# Shaping a minibinder against a Pyrococcus furiosus protein

The target is a putative hydrogenase from Pyrococcus furiosus, and the sequence used here may represent just one domain of it.

Target sequence: MKEGDSLLNVAGPLGTPVPMEKFGKILAIGAYTGIVEVYPIAKAWQEIGNDVTTLHVTFEPMVILKEELEKAVTRHIVEPVPLNPNQDFLANMKNVSQRLKEKVRELLESEDWDLVFMVGPVGDQKQVFEVVKEYGVPMKVDLHPIMVDGLEHHHHHH

Starting design, a 66-residue minibinder: SDSISDYYIFLNIGPDPDDPSKVVVAIALIHKKNLKKAKILIVTIPKKDLSKEKIKELIEKAKNLN

Folding the sequences together gives this model.
């Protein structure tokens, strides 16, 4: 048994189909531009009878698809995080990571969920998984997001 | 004219909800010296047109917004 089987890789645009089933109540999370992959999946889940809540955590000027998601799912939550020009960009990204963890914990503490799904940076997926695991909810991630992180393409990967 | 190296780049590609032969490409650029604004490009293209060259073209198009 592979570790990926328990987390089920829900496909990105180039490959693996998502399981289009009735799970019940779904929290579908997009970090940054990852919301663009979340949108069609969440819409399809809603259309087959799931109760879908989408969560977008991103920098303030990068809020996208807000009106589209509000029309497509039961509830769309946006958590905009200001870019602070007095902090470096990695610190700004950690502010998004912290807001993401806090909001996910808030939702898991206050409501019952059948599935969590996420598209976003691998580090944020891991942090969200640790929170979701505390509440015993199954989680699926896109293991192949196409995301170009400015800091990750510098010399730190060699 | 700016260089693309002056930007932090966020990129995702997702399926088109209405046409399985197409994808949606979302690009957000944040200039390293102006963190209060982002340049946003969201476009739908045929899957067959998706390539590294097309992505580079779209990133340049996003940079030239405004």

The site on the target is largely hydrophobic. It includes a helical stretch from T33 to K43, a patch formed by F59, P61, M62, L83 and F89, and a loop around M147 and V148. The binder meets it mainly with three β-strands.

All structures and binding effects here are computed, not measured, and would take experiments to confirm. Each trial alters the best design so far, called the parent, and is compared with it. Changes always refer to binder residues.

## The binder's outer contacts

What happens when I9E in strand 1 is combined with I40V in strand 3? The pair is predicted to boost binding, and both changes are carried forward. Binder I9 rests against target V148, whereas the charged glutamate only grazes target I146 through D149. At binder position 40, the smaller valine keeps isoleucine's contact with target M62. Binder L35 loses touch with target L83. These contacts offer no clear reason for the gain, and this trial alone cannot assign it to either change.

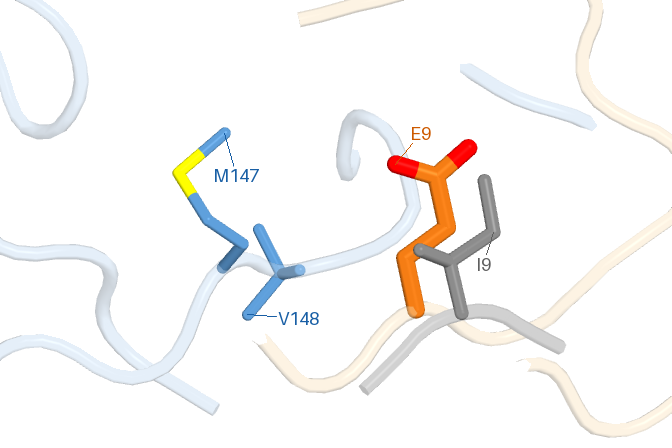
Close-up of I9E near target M147 and V148, with the old side chain in gray, the new one in orange and target residues in blue. Throughout, dashed lines are the polar contacts of just the one model drawn; the text follows the consensus of the predictions, so the two can differ.

How does K52R, in the binder's first helix, compare? It is predicted to leave binding about the same, so the parent stays. The lysine lies against target L8, while arginine keeps the positive charge but finds no lasting partner. That contact appears to contribute little.

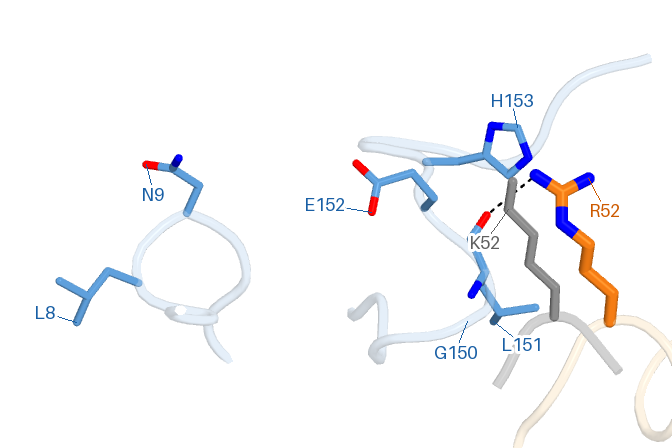
Close-up of K52R with target L8, N9 and L151.

What does Y8L do in strand 1? It is predicted to diminish binding sharply and is discarded. Both side chains touch target F89. Elsewhere, binder L35 regains target L83 and binder K52 leaves target L8. The contacts alone do not explain so large a loss, though a flat aromatic ring may suit the target's phenylalanine better than a smaller, branched side chain does.

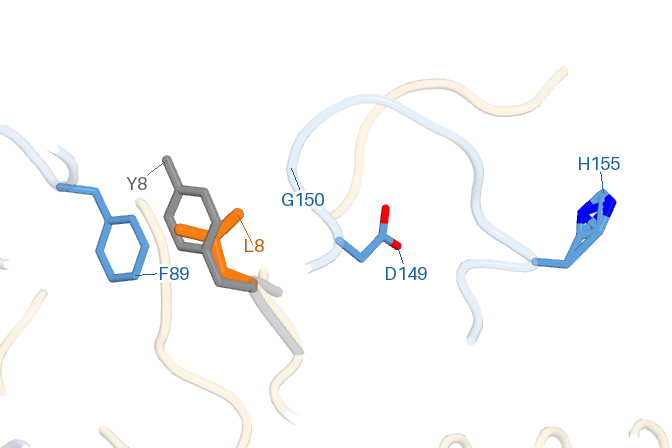
Close-up of Y8L with target F89, D149 and G150.

## The sheet and the loop beyond strand 1

What is the effect of A26Q in strand 2? Predicted binding is greatly diminished, and the parent is kept. The binder's alanine sits against target T33 and V36. With glutamine, the model cannot place the binder reliably, so there are no new contacts to interpret. A likely reason is that a space suited to a methyl group cannot hold a longer side chain.

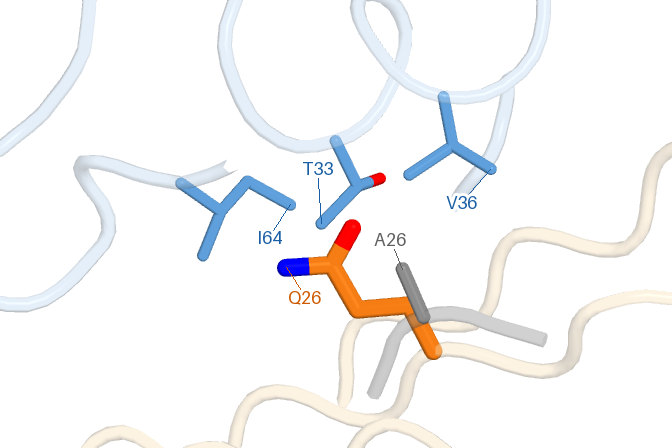
Close-up of A26Q with target T33, V36 and I64.

What follows from E9I, which restores the original residue in strand 1? It is predicted to boost binding and gives the new parent. The glutamate skims target I146 through D149, and isoleucine only brushes target M147, while binder A38 gains contact with target M62. The contacts explain little, but isoleucine favors β-strands and removes a negative charge near target D149.

This parent differs from the start only by I40V. The comparison therefore points to valine as the source of the first trial's gain.

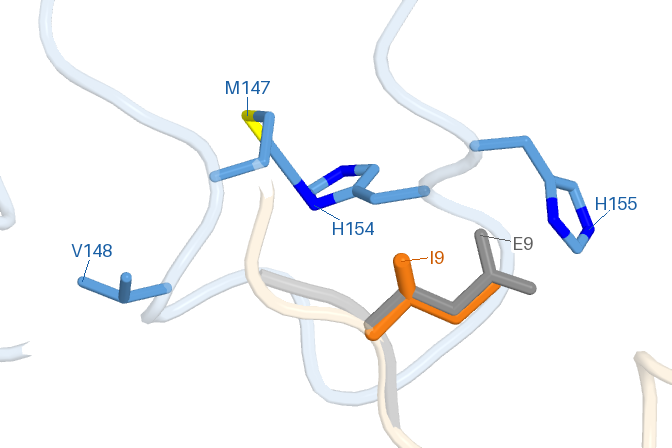
Close-up of E9I with target M147 and V148.

How does the design respond to G14H in strand 1? Predicted binding is essentially unchanged, and glycine is retained. Glycine hardly reaches target V36 and E37, whereas histidine leans against both. However, the binder moves, its N12 loses hydrogen bonds to target T33 and the G34 backbone, and its F10 leaves target T33. The added packing may simply offset these losses.

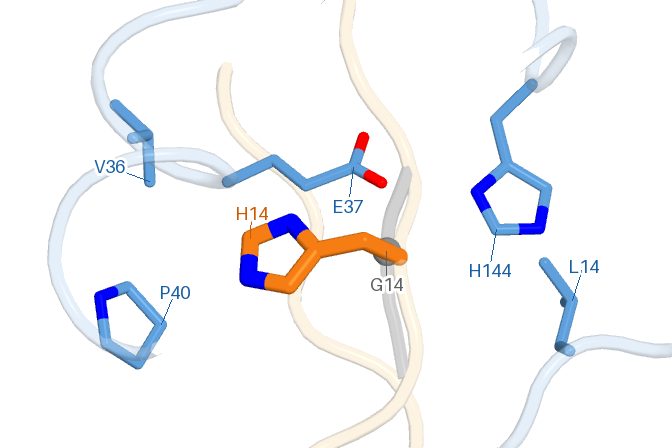
Close-up of G14H with target L14, V36 and E37, with the old binder laid onto the new pose.

What about P17I, in the loop after strand 1? This change is predicted to diminish binding greatly and is dropped. Proline nestles against target Y39, P40 and K43, while isoleucine keeps only P40 and K43. The binder repositions, again giving up the hydrogen bonds from its N12 to target T33 and G34. New backbone hydrogen bonds to target M147 and D149 do not make up the difference. Proline's rigid ring may hold the loop in a shape that fits the target's helix.

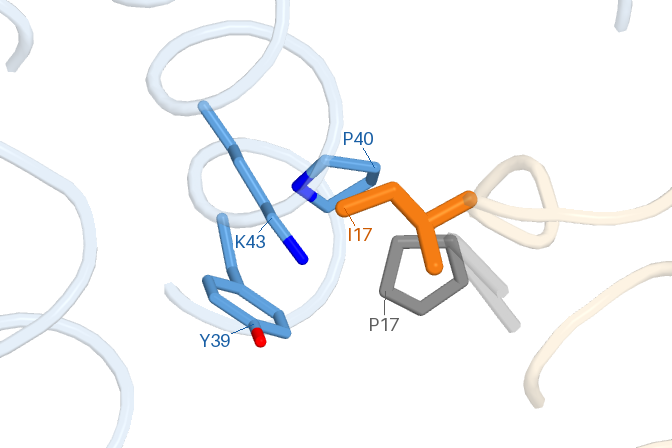
Close-up of P17I with target Y39, P40 and K43.

What does N12M bring to strand 1? The model predicts strongly diminished binding, so asparagine stays. Its amide hydrogen-bonds to target T33, E37 and the backbone of G34, and the side chain also touches target I146. Methionine lies against target T33, G34, V36 and E37 in a displaced binder, but makes none of those bonds. This spot seems to need a polar partner despite its hydrophobic surroundings.

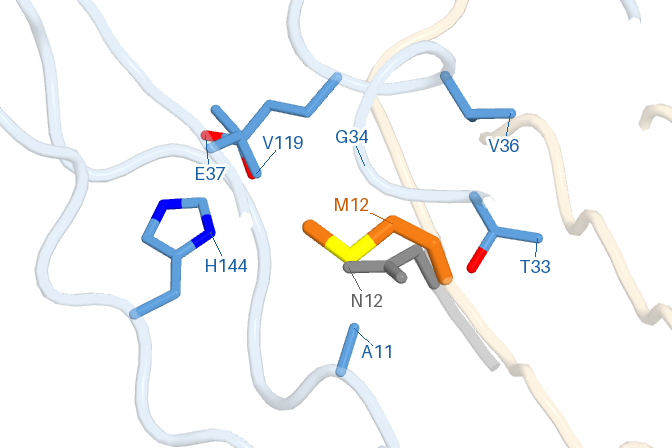
Close-up of N12M with target T33, G34, V36 and E37.

How does L11K, also in strand 1, fare? It is predicted to make little difference to binding and is not adopted. Leucine only grazes target T33 and I146, and lysine only grazes T33. Nearby, binder I9 gains a backbone hydrogen bond to target D149, while binder A38 loses target M62. The side chain at position 11 is scarcely engaged, which probably explains why a charge is tolerated.

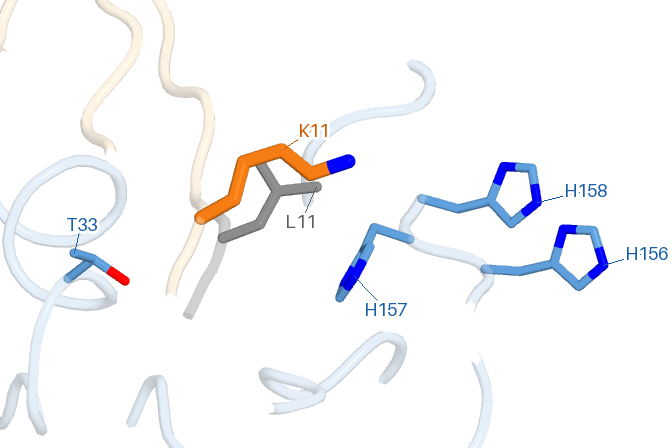
Close-up of L11K with target T33 and H156 through H158.

What happens with an aromatic ring in strand 1, through N12F? Binding is predicted to diminish steeply, and the parent stands. Phenylalanine touches target T33, V36 and E37 but cannot replace asparagine's hydrogen bonds. As the binder settles differently, its F10, P15 and P17 lose contact with target T33, P40 and Y39, respectively. As with methionine, hydrophobic bulk appears to be a poor trade for the amide.

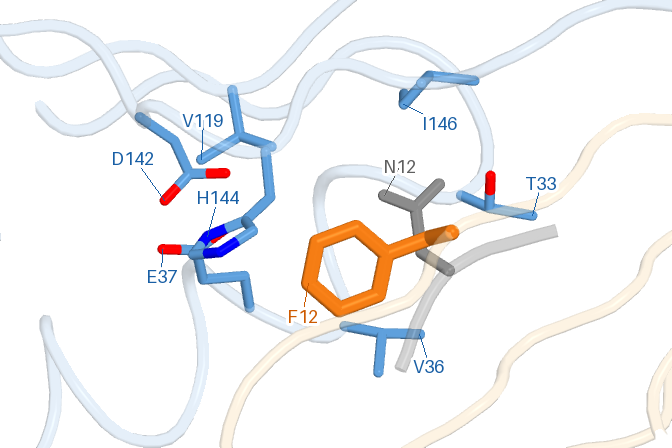
Close-up of N12F with target T33, V36, E37 and I146.

## Around target M62 and T33

What comes of pairing P15I in strand 1 with I30E in strand 2? Together they are predicted to diminish binding severely, and neither is kept. Binder position 15 trades target P40 for target L14. Binder I30 fits among target F59, M62, L83 and F89, whereas glutamate reaches only M62 and F89. The binder also moves, and its N12 loses the hydrogen bond to target E37. Placing a charge in a hydrophobic patch is a plausible cost, but the two changes cannot be judged separately.

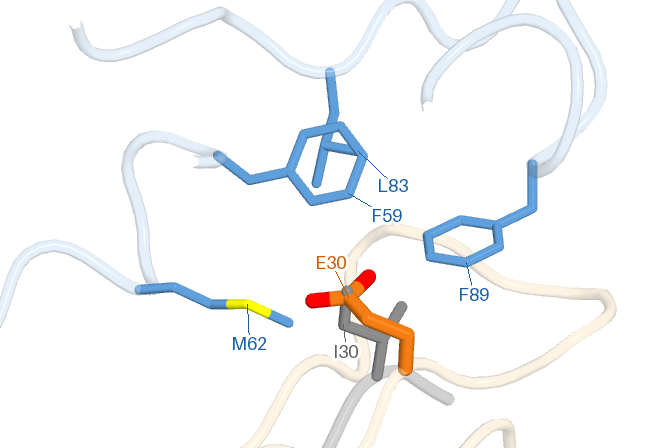
Close-up of I30E with target F59, M62, L83 and F89.

How do L11I and I13L act together in strand 1? The pair is predicted to diminish binding and is set aside. Binder position 11 remains only lightly engaged. Binder I13 rests on target L14, but leucine merely skims target P13, V36 and E37. The hydrogen bond from binder N12 to target E37 also disappears. Moving the side-chain branches on either side of N12 may disturb its fit, although neither change is isolated.

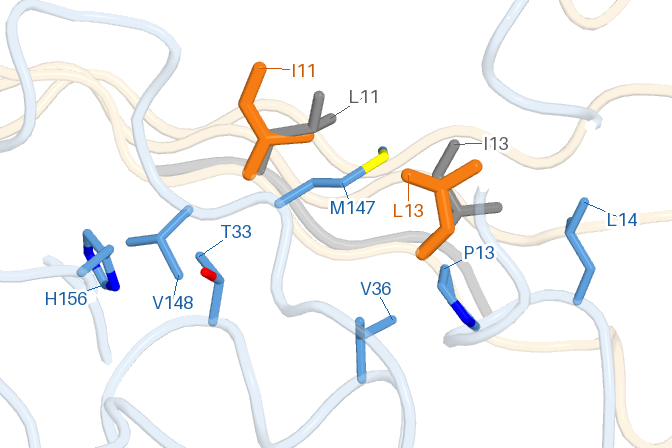
Close-up of L11I and I13L with target P13, L14, T33 and V36.

What does I30F do in strand 2? It is predicted to diminish binding, so isoleucine remains. Phenylalanine touches the same target residues, F59, M62, L83 and F89. Binder A38 loses target M62, and binder I9 gains a backbone hydrogen bond to target D149. These differences do not clearly explain the result, but the patch may accommodate a compact aliphatic group more easily than a broad ring.

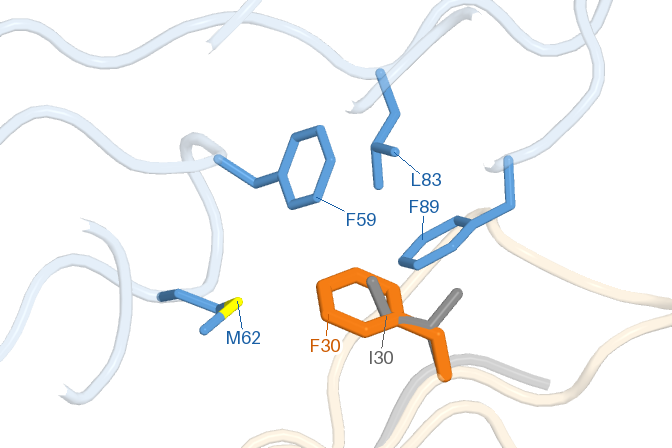
Close-up of I30F with target F59, M62, L83 and F89.

And the opposite exchange, F10I in strand 1? Greatly diminished binding is predicted, and the change is rejected. Phenylalanine spans target Y32, T33, M62, F89 and V148. Isoleucine keeps most of these, exchanging V148 for F59, but the binder shifts. Its N12 loses hydrogen bonds to target T33 and G34, and its P15 leaves target P40. The ring probably fills this space in a way that keeps the rest of the strand aligned.

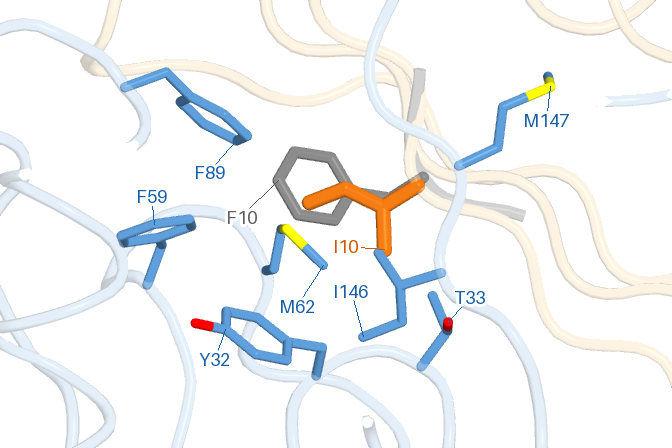
Close-up of F10I with target Y32, T33, F59, M62 and F89.

What results from N12L in strand 1 together with K48E in a loop? The combination is predicted to diminish binding heavily, leaving the parent in place. Neither residue at binder position 48 holds a contact with the target. Leucine at position 12 touches target T33, V36 and E37 without asparagine's hydrogen bonds, and the binder is displaced much as with N12F. The earlier trials make N12L the likelier cause, though an effect of the charge reversal cannot be excluded.

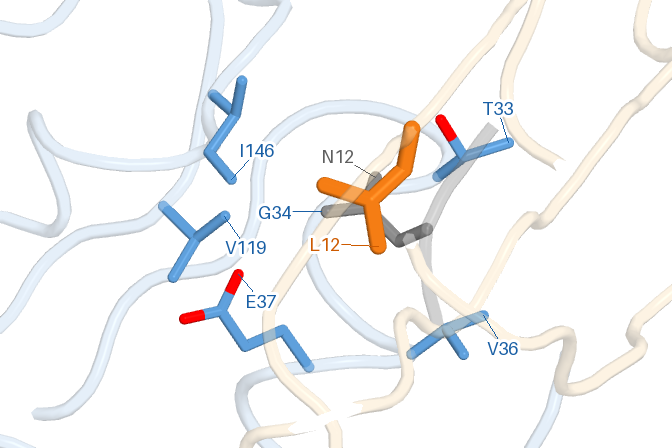
Close-up of N12L with target T33, G34, V36 and E37.

How does A26L play out in strand 2? Predicted binding diminishes drastically, and alanine is kept. Where the parent's methyl group meets target T33 and V36, leucine yields no dependable model of the complex. Polar glutamine and nonpolar leucine give the same result, which suggests that size is the constraint.

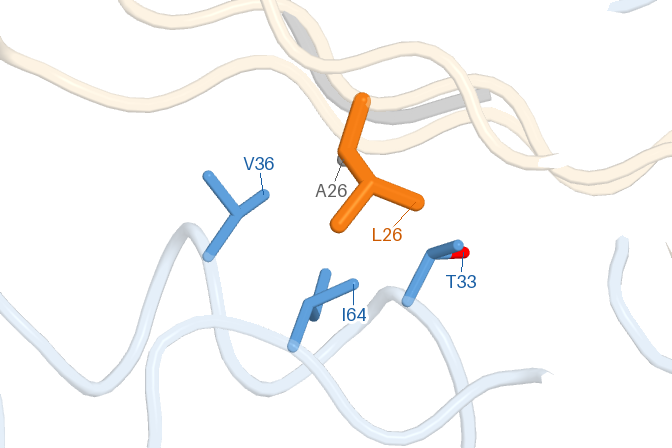
Close-up of A26L with target T33, V36 and I64, with the variant laid onto the earlier design's pose.

What is the effect of A38I in strand 3? It is predicted to boost binding and is carried forward. Alanine touches target P61 and M62, whereas isoleucine rests on P61 alone, and binder L35 regains target L83. The larger hydrophobic group may cover the proline ring more fully, and its branched shape suits a strand. The L35 contact is unlikely to be the whole explanation, since it also appears in several variants that score poorly.

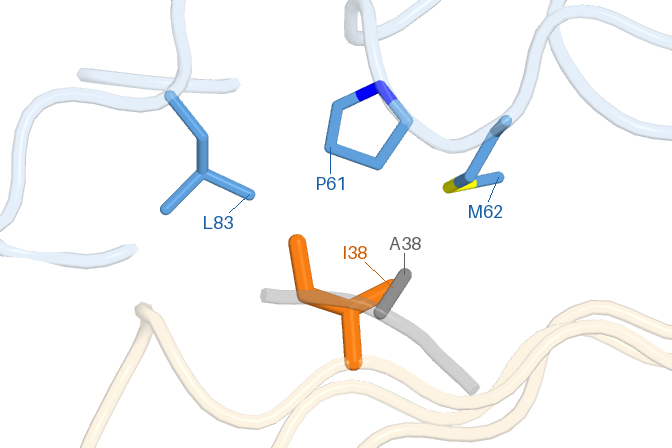
Close-up of A38I with target P61, M62 and L83.

## The interface as a whole

The best design overall carries A38I and I40V. It is predicted to bind far better than the start, and its interface is modelled with confidence.

Final design: SDSISDYYIFLNIGPDPDDPSKVVVAIALIHKKNLKKIKVLIVTIPKKDLSKEKIKELIEKAKNLN

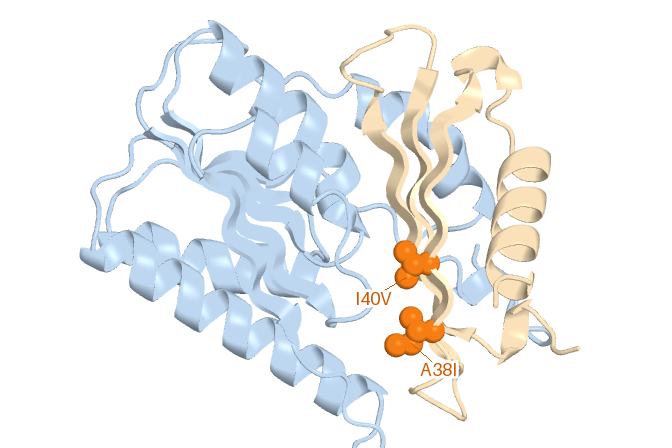
The whole final complex, with the target in pale blue, the binder in pale orange and side chains that differ from the start as orange spheres.

The predictions favor a binder that offers this target closely fitted hydrophobic side chains around a polar anchor. That anchor is binder N12, whose amide bonds to target T33, G34 and E37. Aromatic rings are preferred at binder position 8, against target F89, and position 10, among target Y32, T33, M62 and F89. Binder position 26 favors a very small residue facing target T33 and V36, and position 17 favors proline against target Y39, P40 and K43.

Around target P61 and M62, the predictions favor branched aliphatic residues, with isoleucine at binder positions 30 and 38 and valine at 40. Isoleucine is also preferred to glutamate at binder position 9. Binder positions 11, 14 and 52 accept the single changes tried, with no predicted benefit.

The changes to avoid, on these predictions, are hydrophobic replacements for binder N12, bulk at position 26, loss of the rings at 8, 10 and 17, and phenylalanine or probably a charge at 30.